# An antibody Fv against a Lentzea LytR C-terminal domain-containing protein

Target, a LytR C-terminal domain-containing protein from Lentzea: MPPTSSAAVPPPPVTQPGAAKVPVRVYNNSTITGLAVKAADDVRANGWNVEGTGNYSQGTIPTTTVYFRPGTEEEASAKELASVLRARVEPRFDGIQSSAPGIILIVTNDYQGASKNK

Starting Fv, with heavy (H:) and light (L:) chains each numbered sequentially: VH: QVQLQQSGPGLVKPSQTLSLTCGISGDSISNGKSIWNWLRQSPSRGLEWLGRTFYFYGWYNDYAVSMKSRITINPDTSRNQFSLQLNSVTPEDTAVYYCARDDKDDDEVVLIGLDVWGRGTLVTVSS VL: QSVLTQPPSASGTPGQRVTISCSGSSSNIGVAVVNWYQQVPGKPPKLLIYYDDKRASGVSDRFSGSKSGTSASLAISGLQSEDEADYYCEAYDIGLRGEVFGGGTKLTVL

Predicted starting complex, target first:
């Protein structure tokens, strides 16, 4: 009879082809017109659902960054997207803490596009 | 109403450091929305962007590639001002130096351009 | 040598329309917004146009901006003697990772 006390041993980590992909919202914080739309197209081409695009005009982000809510499933998905885009990944800052669930990509003048190696 | 007040010496000897200060009234240097720039203008080179400083959970700088090795821009939050230091000057650095603000528009755009300028400071680099 | 190319001078008579061109490349005007500045002698530049075609606060509707491809244009209609000034275009350049300016155009009102 197999042991029934396997509750103390968590199941092996689930290896997924890419992290679970949460919705993405994309914002332009640059002087390059249409950059959020261009980035949204790159994000969709790599398998994420983009809920919308817009402008972030409340401050200046120093570099293109993918933002997530700490302690949620967003972190794994955000890290994967940031790797694809060669972007930073950070917890949400105070100005976007109350935004709807999902990861937030803010693109700046340094946006490089998606990696060709993926 | 935001105003920029420039100060600093108008004569600098070659190989020395040019040092200028821009005081800000009517706004906070750390408001998180504005970008604080230094520029210069000369007959031979026209209008040139030198660099900028801005606040986003800490201070960041961008410098013109041509100036990177010689330039430093420092914010001073306690005095509500920012400075320009340009090392190893030559007569080709003779120019009118400007500080200027670039700001955010809450409606539709990310930046509205250089909307507030200091009066300018002529700096002559001569023996 | 300016990254953006402007004619060194332009002229018109009162009441006429004059245009000032600004030629760039795919690394600047082709991808980034264009701003325009007016400079009266002895004063700092003053923002006229931002985001290609938006007028700054307090700027007359006689001034308009446009962009096509890698070139931008400033138009001044109903030319007046106080329009006599230098005019500069500006855009971000992704290769230089910074703001670049045109060489300026001296407008004379005859």
């Amino acid at each position: 009879m197999p042991p029934t006390s396997s509750a103390a041993v968590p199941p092996p980590p689930v290896t997924q082809p890419g992290a679970a992909k949460v919705p993405v919202r994309v914002y332009n914080n640059s002087t390059i017109t249409g950059l959020a739309v261009k980035a949204a197209d790159d994000v969709r081409a790599n398998g994420w659902n983009v809920e919308g695009t817009g402008n972030y005009s409340q401050g200046t982000i120093p570099t293109t960054t993918v933002y997530f809510r700490p302690g949620t499933e967003e972190e794994a998905s955000a890290k994967e997207l940031a790797s694809v885009l060669r972007a930073r990944v950070e917890p949400r800052f105070d100005g976007i803490q109350s935004s709807a669930p999902g990861i937030i990509l803010i693109v700046t003048n340094d946006y490089q596009g998606a990696s060709k190696n993926k | 109403q935001v105003q920029l007040q420039q100060s600093g010496p108008g004569l600098v000897k070659p190989s020395q450091t040019l040092s200028l200060t821009c005081g800000i009234s009517g706004d906070s240097i750390s408001n998180g929305k504005s970008i604080w720039n230094w520029l210069r203008q000369s007959p031979s080179r026209g209008l040139e962007w030198l660099g900028r400083t801005f606040y986003f959970y800490g201070w960041y700088n961008d410098y013109a590639v041509s100036m990177k090795s010689r330039i430093t821009i420092n914010p001073d939050t306690s005095r509500n001002q920012f400075s320009l230091q340009l090392n190893s000057v030559t007569p080709e650095d003779t120019a009118v130096y400007y500080c200027a603000r670039d700001d955010k528009d809450d409606d539709e755009v990310v930046l509205i351009g250089l909307d507030v300028w200091g009066r300018g400071t002529l700096v002559t680099v001569s023996s | 040598q300016s990254v953006l190319t402007q004619p060194p001078s332009a002229s018109g008579t009162p009441g006429q329309r004059v245009t000032i061109s600004c030629s760039g490349s795919s690394s600047n005007i082709g991808v980034a917004v264009v701003n325009w500045y007016q400079q009266v002698p002895g004063k700092p530049p003053k923002l006229l146009i931002y985001y290609d075609d938006k007028r700054a606060s307090g700027v007359s509707d006689r001034f308009s901006g446009s962009k096509s491809g890698t070139s931008a244009s400033l138009a001044i209609s109903g030319l007046q003697s106080e329009d006599e000034a230098d005019y500069y275009c500006e855009a971000y350049d992704i290769g230089l990772r910074g703001e670049v300016f045109g060489g300026g155009t001296k407008l004379t009102v005859l």

All structures here were modeled, and every effect on binding is a prediction drawn from them, not a measurement.

## CDR-H2 and CDR-L1 on the target's loops

In the first trial, our model estimated that H:Y60H greatly diminished binding. The tyrosine, in CDR-H2, had packed against target P62, whereas the variant could not be placed reliably on the target. Proline stacks well against aromatic rings, and the smaller, more polar histidine may have been a poorer partner.

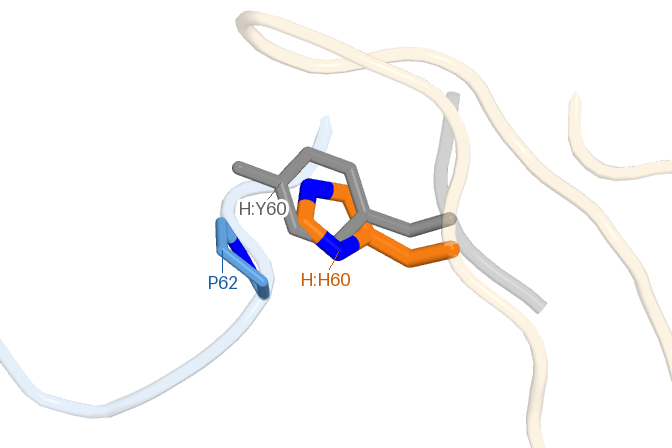
H:Y60H beside target P62, with the old side chain in gray, the new one in orange and the target in blue. Here and below, any dashes link polar atoms that lie close in one sampled model; the discussion ignores those that don't recur across predictions.

When L:V31G was made, predicted binding went down sharply. This CDR-L1 valine had formed a backbone-to-backbone hydrogen bond with target T33, and no dependable complex emerged without it. Glycine can form the same bond, so the cost may have come from a floppier loop that no longer held its backbone in place.

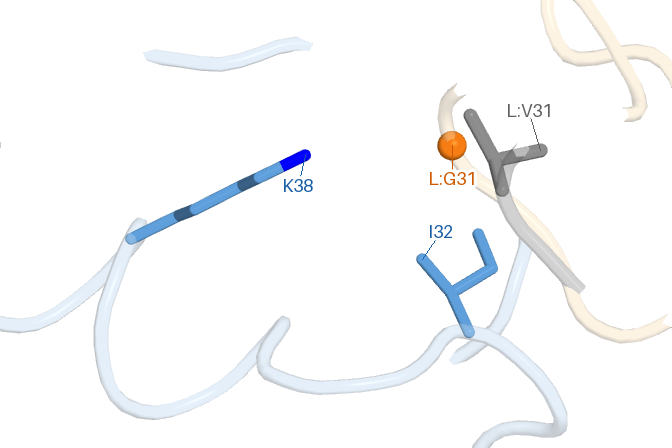
L:V31G with target I32 and K38.

Consider L:A32M, one position along. Relative to the running best, still the starting design, predicted affinity was lowered a great deal. The alanine had only grazed target T31 and I32, and the variant's binding mode was uncertain. Both neighboring binder residues, L:V31 and L:V33, hydrogen-bonded to the target's backbone, so a long methionine may have crowded this close approach.

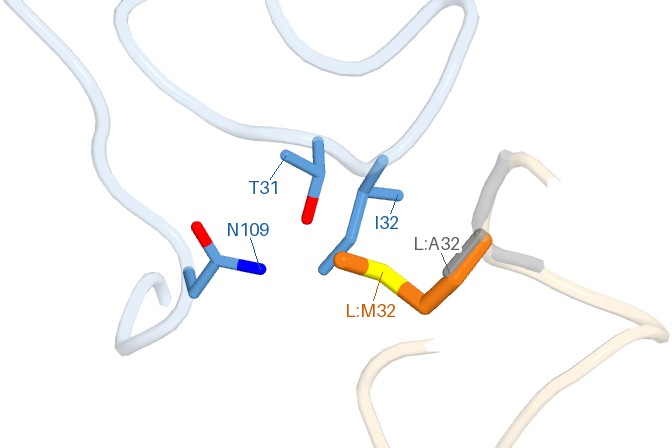
L:A32M, superimposed on the earlier design's pose, with target T31, I32 and N109.

The H:Y57F/L:A32S variant was set against the running best, and its modeled binding was far inferior. H:Y57, in CDR-H2, had rested on target F93, and L:A32 had lain at the edge of target T31 and I32. One mutation removed a hydroxyl and the other added one, but with no trustworthy pose and no separate tests, neither could be blamed alone.

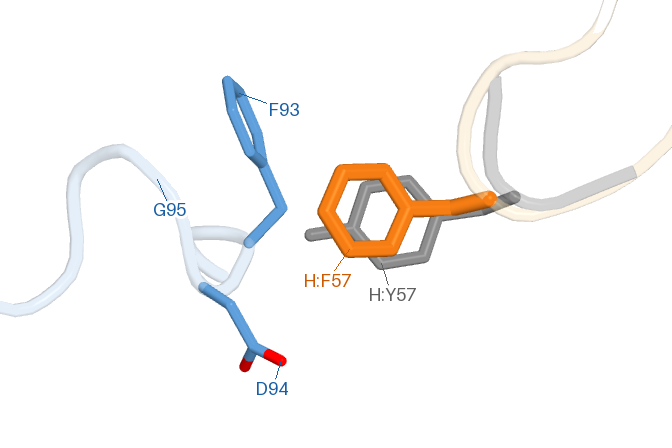
H:Y57F with target F93, D94 and G95.

## The heavy chain around target S57 to P62

In the H:F54Y/H:D106N variant, the predicted interaction was greatly weakened. H:F54, in CDR-H2, had packed against target T60 and P62, and the tyrosine kept only T60. In CDR-H3, H:D106 had brushed target S57 and Q58, while the uncharged asparagine made a backbone hydrogen bond to S57. A new hydrogen bond thus did not guarantee a better design, though this trial could not separate the two mutations.

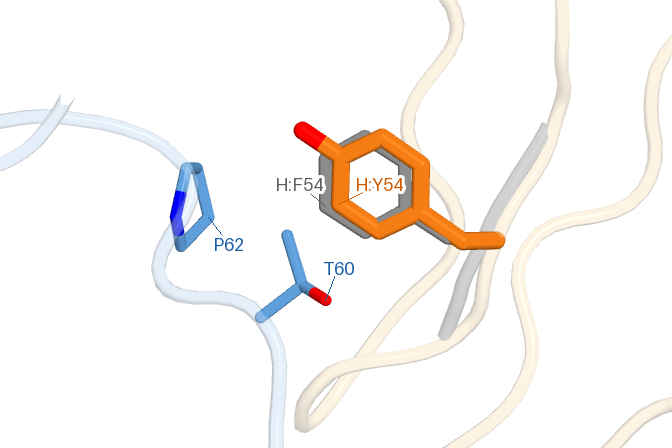
H:F54Y with target T60 and P62.

Predicted affinity after H:K104R stood above that of the running best, and the mutation was kept. The CDR-H3 lysine had lain against target S57, G59 and T60, hydrogen-bonding to T60. Arginine retained that bond and the packing on G59 and T60, and added a hydrogen bond to the G59 backbone. Glycine leaves its backbone accessible, and a broad, flat side chain able to donate hydrogen bonds probably suited that surface.

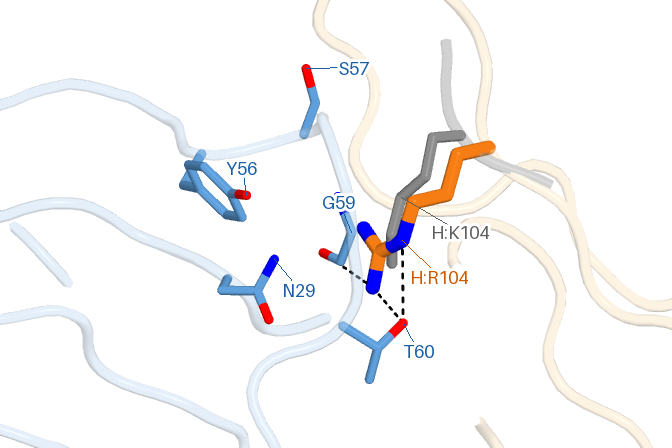
H:K104R with target N29, Y56, S57, G59 and T60.

Our model estimated that H:D102N, added next, boosted binding, so it too was carried forward. Neither residue at this CDR-H3 position made a lasting contact with the target, but farther along the loop H:V110 gained packing on target N28 and N55. Removing a negative charge from this acidic loop may have let it settle differently, an indirect effect that the contacts could not confirm.

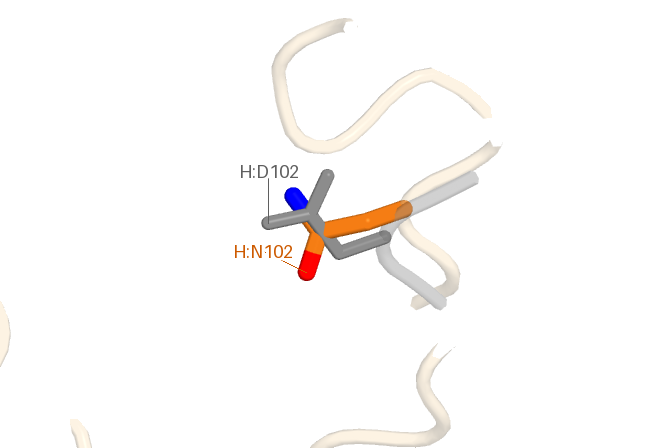
H:D102N, with no target residue near enough to be drawn.

## CDR-L2, CDR-L3 and the patch around target F93

When L:D52N/L:I94G was introduced, predicted binding fell steeply. L:D52, in CDR-L2, had no persistent target contact, whereas L:I94, in CDR-L3, had packed against target I32. The variant yielded no reliable complex. Losing the hydrophobic pairing of isoleucines was a plausible cause, but the charge change could also have mattered from a distance.

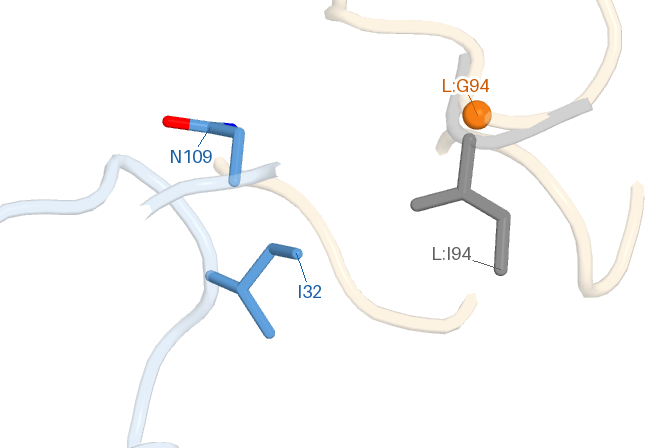
L:I94G, superimposed on the earlier design's pose, with target I32 and N109.

Consider H:Y57W. Relative to the running best, computed affinity was lowered substantially. Tryptophan kept the tyrosine's packing on target F93 and also reached target D94, so lost contact did not explain the result. The bulkier ring may simply have fitted this site awkwardly.

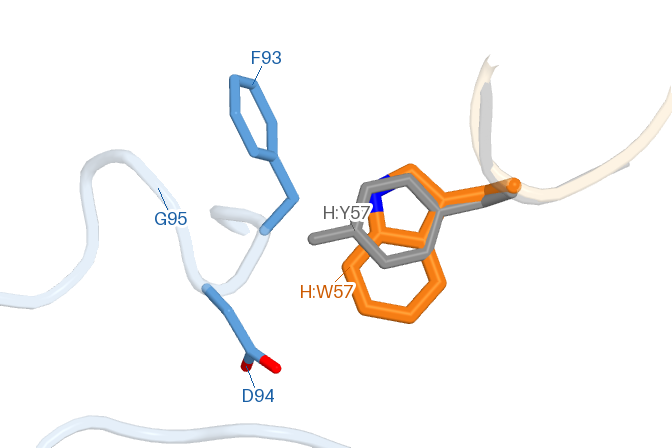
H:Y57W with target F93, D94 and G95.

The H:F56N/L:V31R variant was compared with the running best, and its predicted binding was much poorer. H:F56, in CDR-H2, had nestled among target T60, I61, P62 and F93, a largely nonpolar patch that a small polar asparagine would be expected to cover badly. Arginine, meanwhile, replaced the valine whose backbone bonded to target T33. No convincing pose was found, and either mutation could have been responsible.

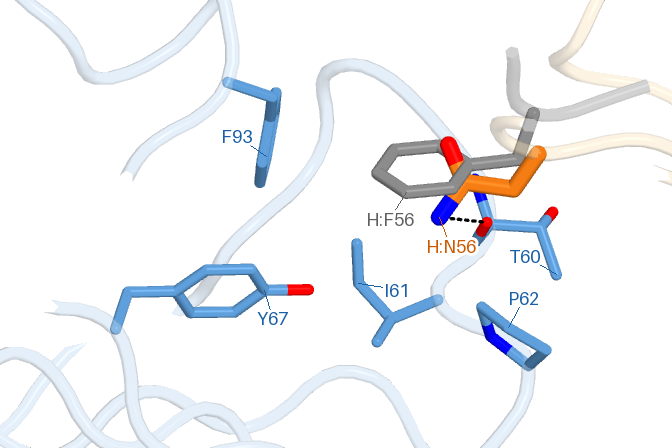
H:F56N with target T60, I61, P62, Y67 and F93.

In the H:Y57N variant, the predicted interaction was essentially preserved, and the running best stayed as it was. Asparagine made only glancing contact with target F93, and neighboring H:F56 lost its packing on target T60. An aromatic ring at H:57 therefore appeared dispensable, with less bulk tolerated better than more. This also cast some suspicion on L:A32S in the earlier H:Y57F/L:A32S pair, without settling the matter.

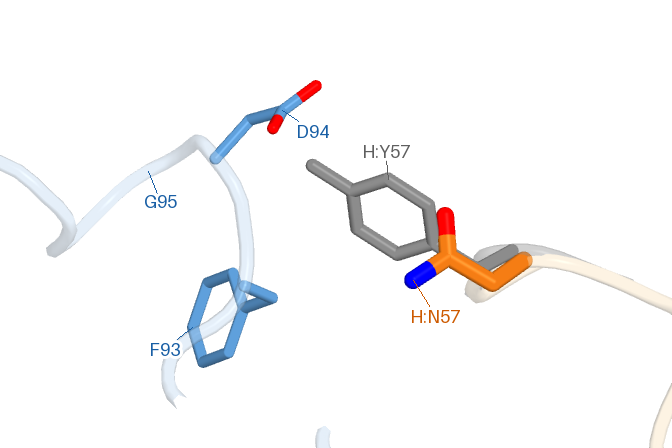
H:Y57N with target F93, D94 and G95.

## CDR-H1 and CDR-H3 beside target Q58 and G59

Modeled affinity after H:G32L/H:R104W stood above that of the running best, and both mutations were adopted. In CDR-H1, the leucine only skimmed target Q58, G59 and T60, as the glycine had. Tryptophan at H:104 kept the arginine's hydrogen bonds to target T60 and the G59 backbone. It still packed on S57 and G59, and traded packing on T60 for N29.

Elsewhere, H:F56 gained packing on target G59, H:Y57 on D94 and L:Y51 on T33, while H:V110 lost its hold on target N28, N29 and S30. Tryptophan is flat and can donate a hydrogen bond, like arginine, which suggested that these features mattered more than positive charge. The leucine might also have shaped its loop, however, so the gain belonged to the pair.

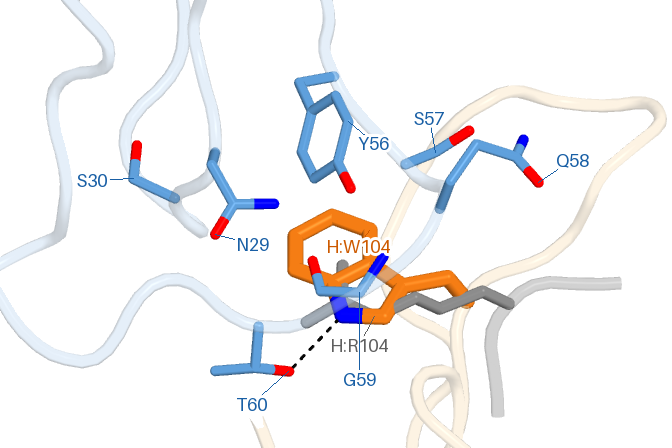
H:R104W with target N29, S57, G59 and T60 among the surrounding residues.

Our model estimated that H:K33D strongly diminished binding. The CDR-H1 lysine had packed against target Q58, but aspartate came only into light contact with S57, Q58 and G59. The binder shifted on the target, and H:Y57 lost its packing on target D94. A short acidic side chain probably could not replace lysine's long aliphatic stem, and the charge reversal may have added to the cost.

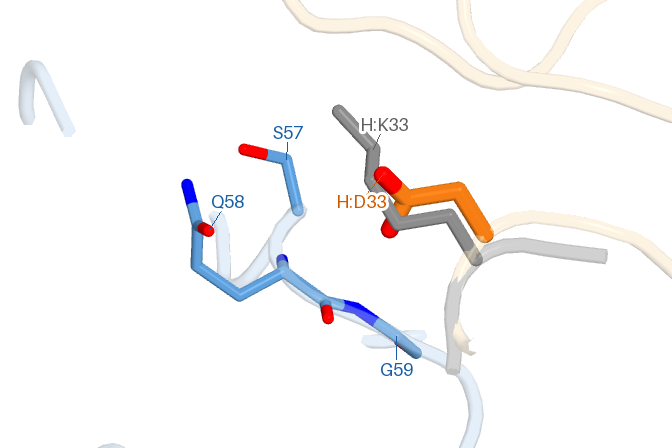
H:K33D with target S57, Q58 and G59.

## Aromatic residues in CDR-H2 and CDR-L2

When H:F54Y was made on its own, predicted binding stayed about the same, and the mutation was not retained. This time the tyrosine packed on both target T60 and P62, just as phenylalanine did. That pointed to H:D106N, or the combination, as the problem in the earlier pair, although the running best had changed in between.

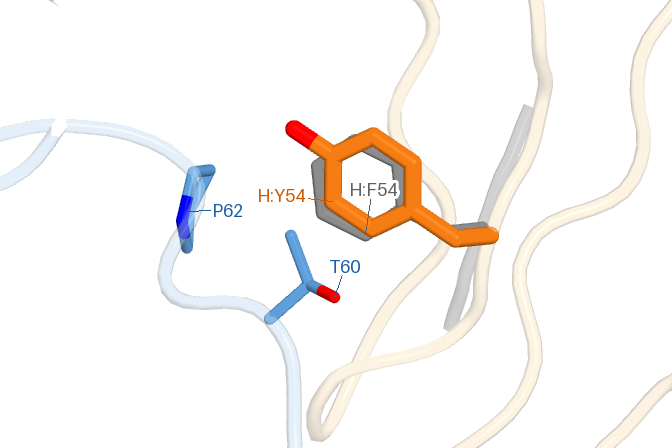
H:F54Y with target T60 and P62.

Consider L:Y51W, in CDR-L2. Relative to the running best, predicted affinity was neither appreciably raised nor lowered, and the tyrosine stayed. It had packed on target T33, and tryptophan extended this to T31. The site seemed to have room for a larger ring without rewarding the extra contact.

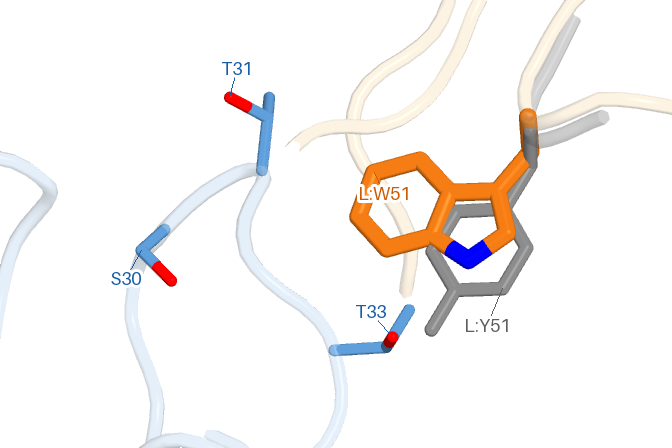
L:Y51W with target S30, T31 and T33.

## The whole interface

The best design overall carried H:G32L/H:D102N/H:K104W, with position H:104 having passed through arginine. Its predicted binding was far better than that of the starting Fv, and its interface was modeled with confidence.

Final sequence: VH: QVQLQQSGPGLVKPSQTLSLTCGISGDSISNLKSIWNWLRQSPSRGLEWLGRTFYFYGWYNDYAVSMKSRITINPDTSRNQFSLQLNSVTPEDTAVYYCARNDWDDDEVVLIGLDVWGRGTLVTVSS VL: QSVLTQPPSASGTPGQRVTISCSGSSSNIGVAVVNWYQQVPGKPPKLLIYYDDKRASGVSDRFSGSKSGTSASLAISGLQSEDEADYYCEAYDIGLRGEVFGGGTKLTVL

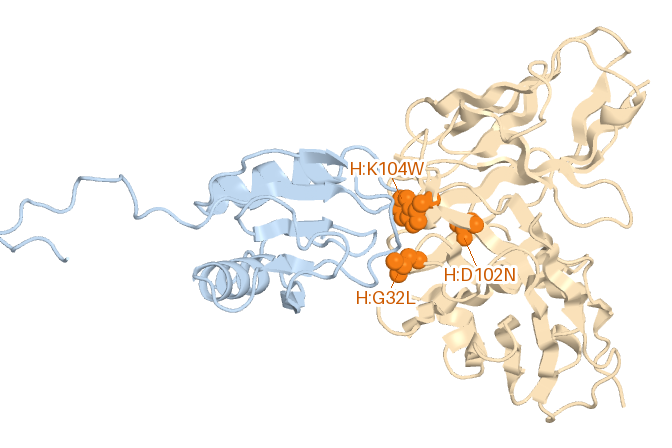
The final complex, with the target in pale blue, the binder in pale orange and side chains that differ from the start as orange spheres.

The predictions favored a binder that gripped two of the target's loop segments. Along target S57 to P62 and nearby F93, they favored aromatic cover: phenylalanine or tyrosine at H:54, tyrosine over histidine at H:60 and, less certainly, phenylalanine at H:56. They also favored a flat hydrogen-bond donor at H:104 for target G59 and T60, with tryptophan accompanied by H:L32 faring best. Lysine at H:33 suited target Q58, H:I35 packed on T60, and neutral asparagine was preferred to aspartate at H:102.

Along target T31 to T33, the favored designs kept the backbone pairing of L:V31 and L:V33, with a small alanine between them. H:L111 and a tyrosine or tryptophan at L:51 packed alongside, and L:Y92 covered target N109.

The predictions argued against glycine at L:31, a long side chain at L:32, tryptophan at H:57 and aspartate at H:33. H:D106N and L:I94G were suspect, though each was tried only in a pair. Extra contact alone was no assurance of better predicted binding.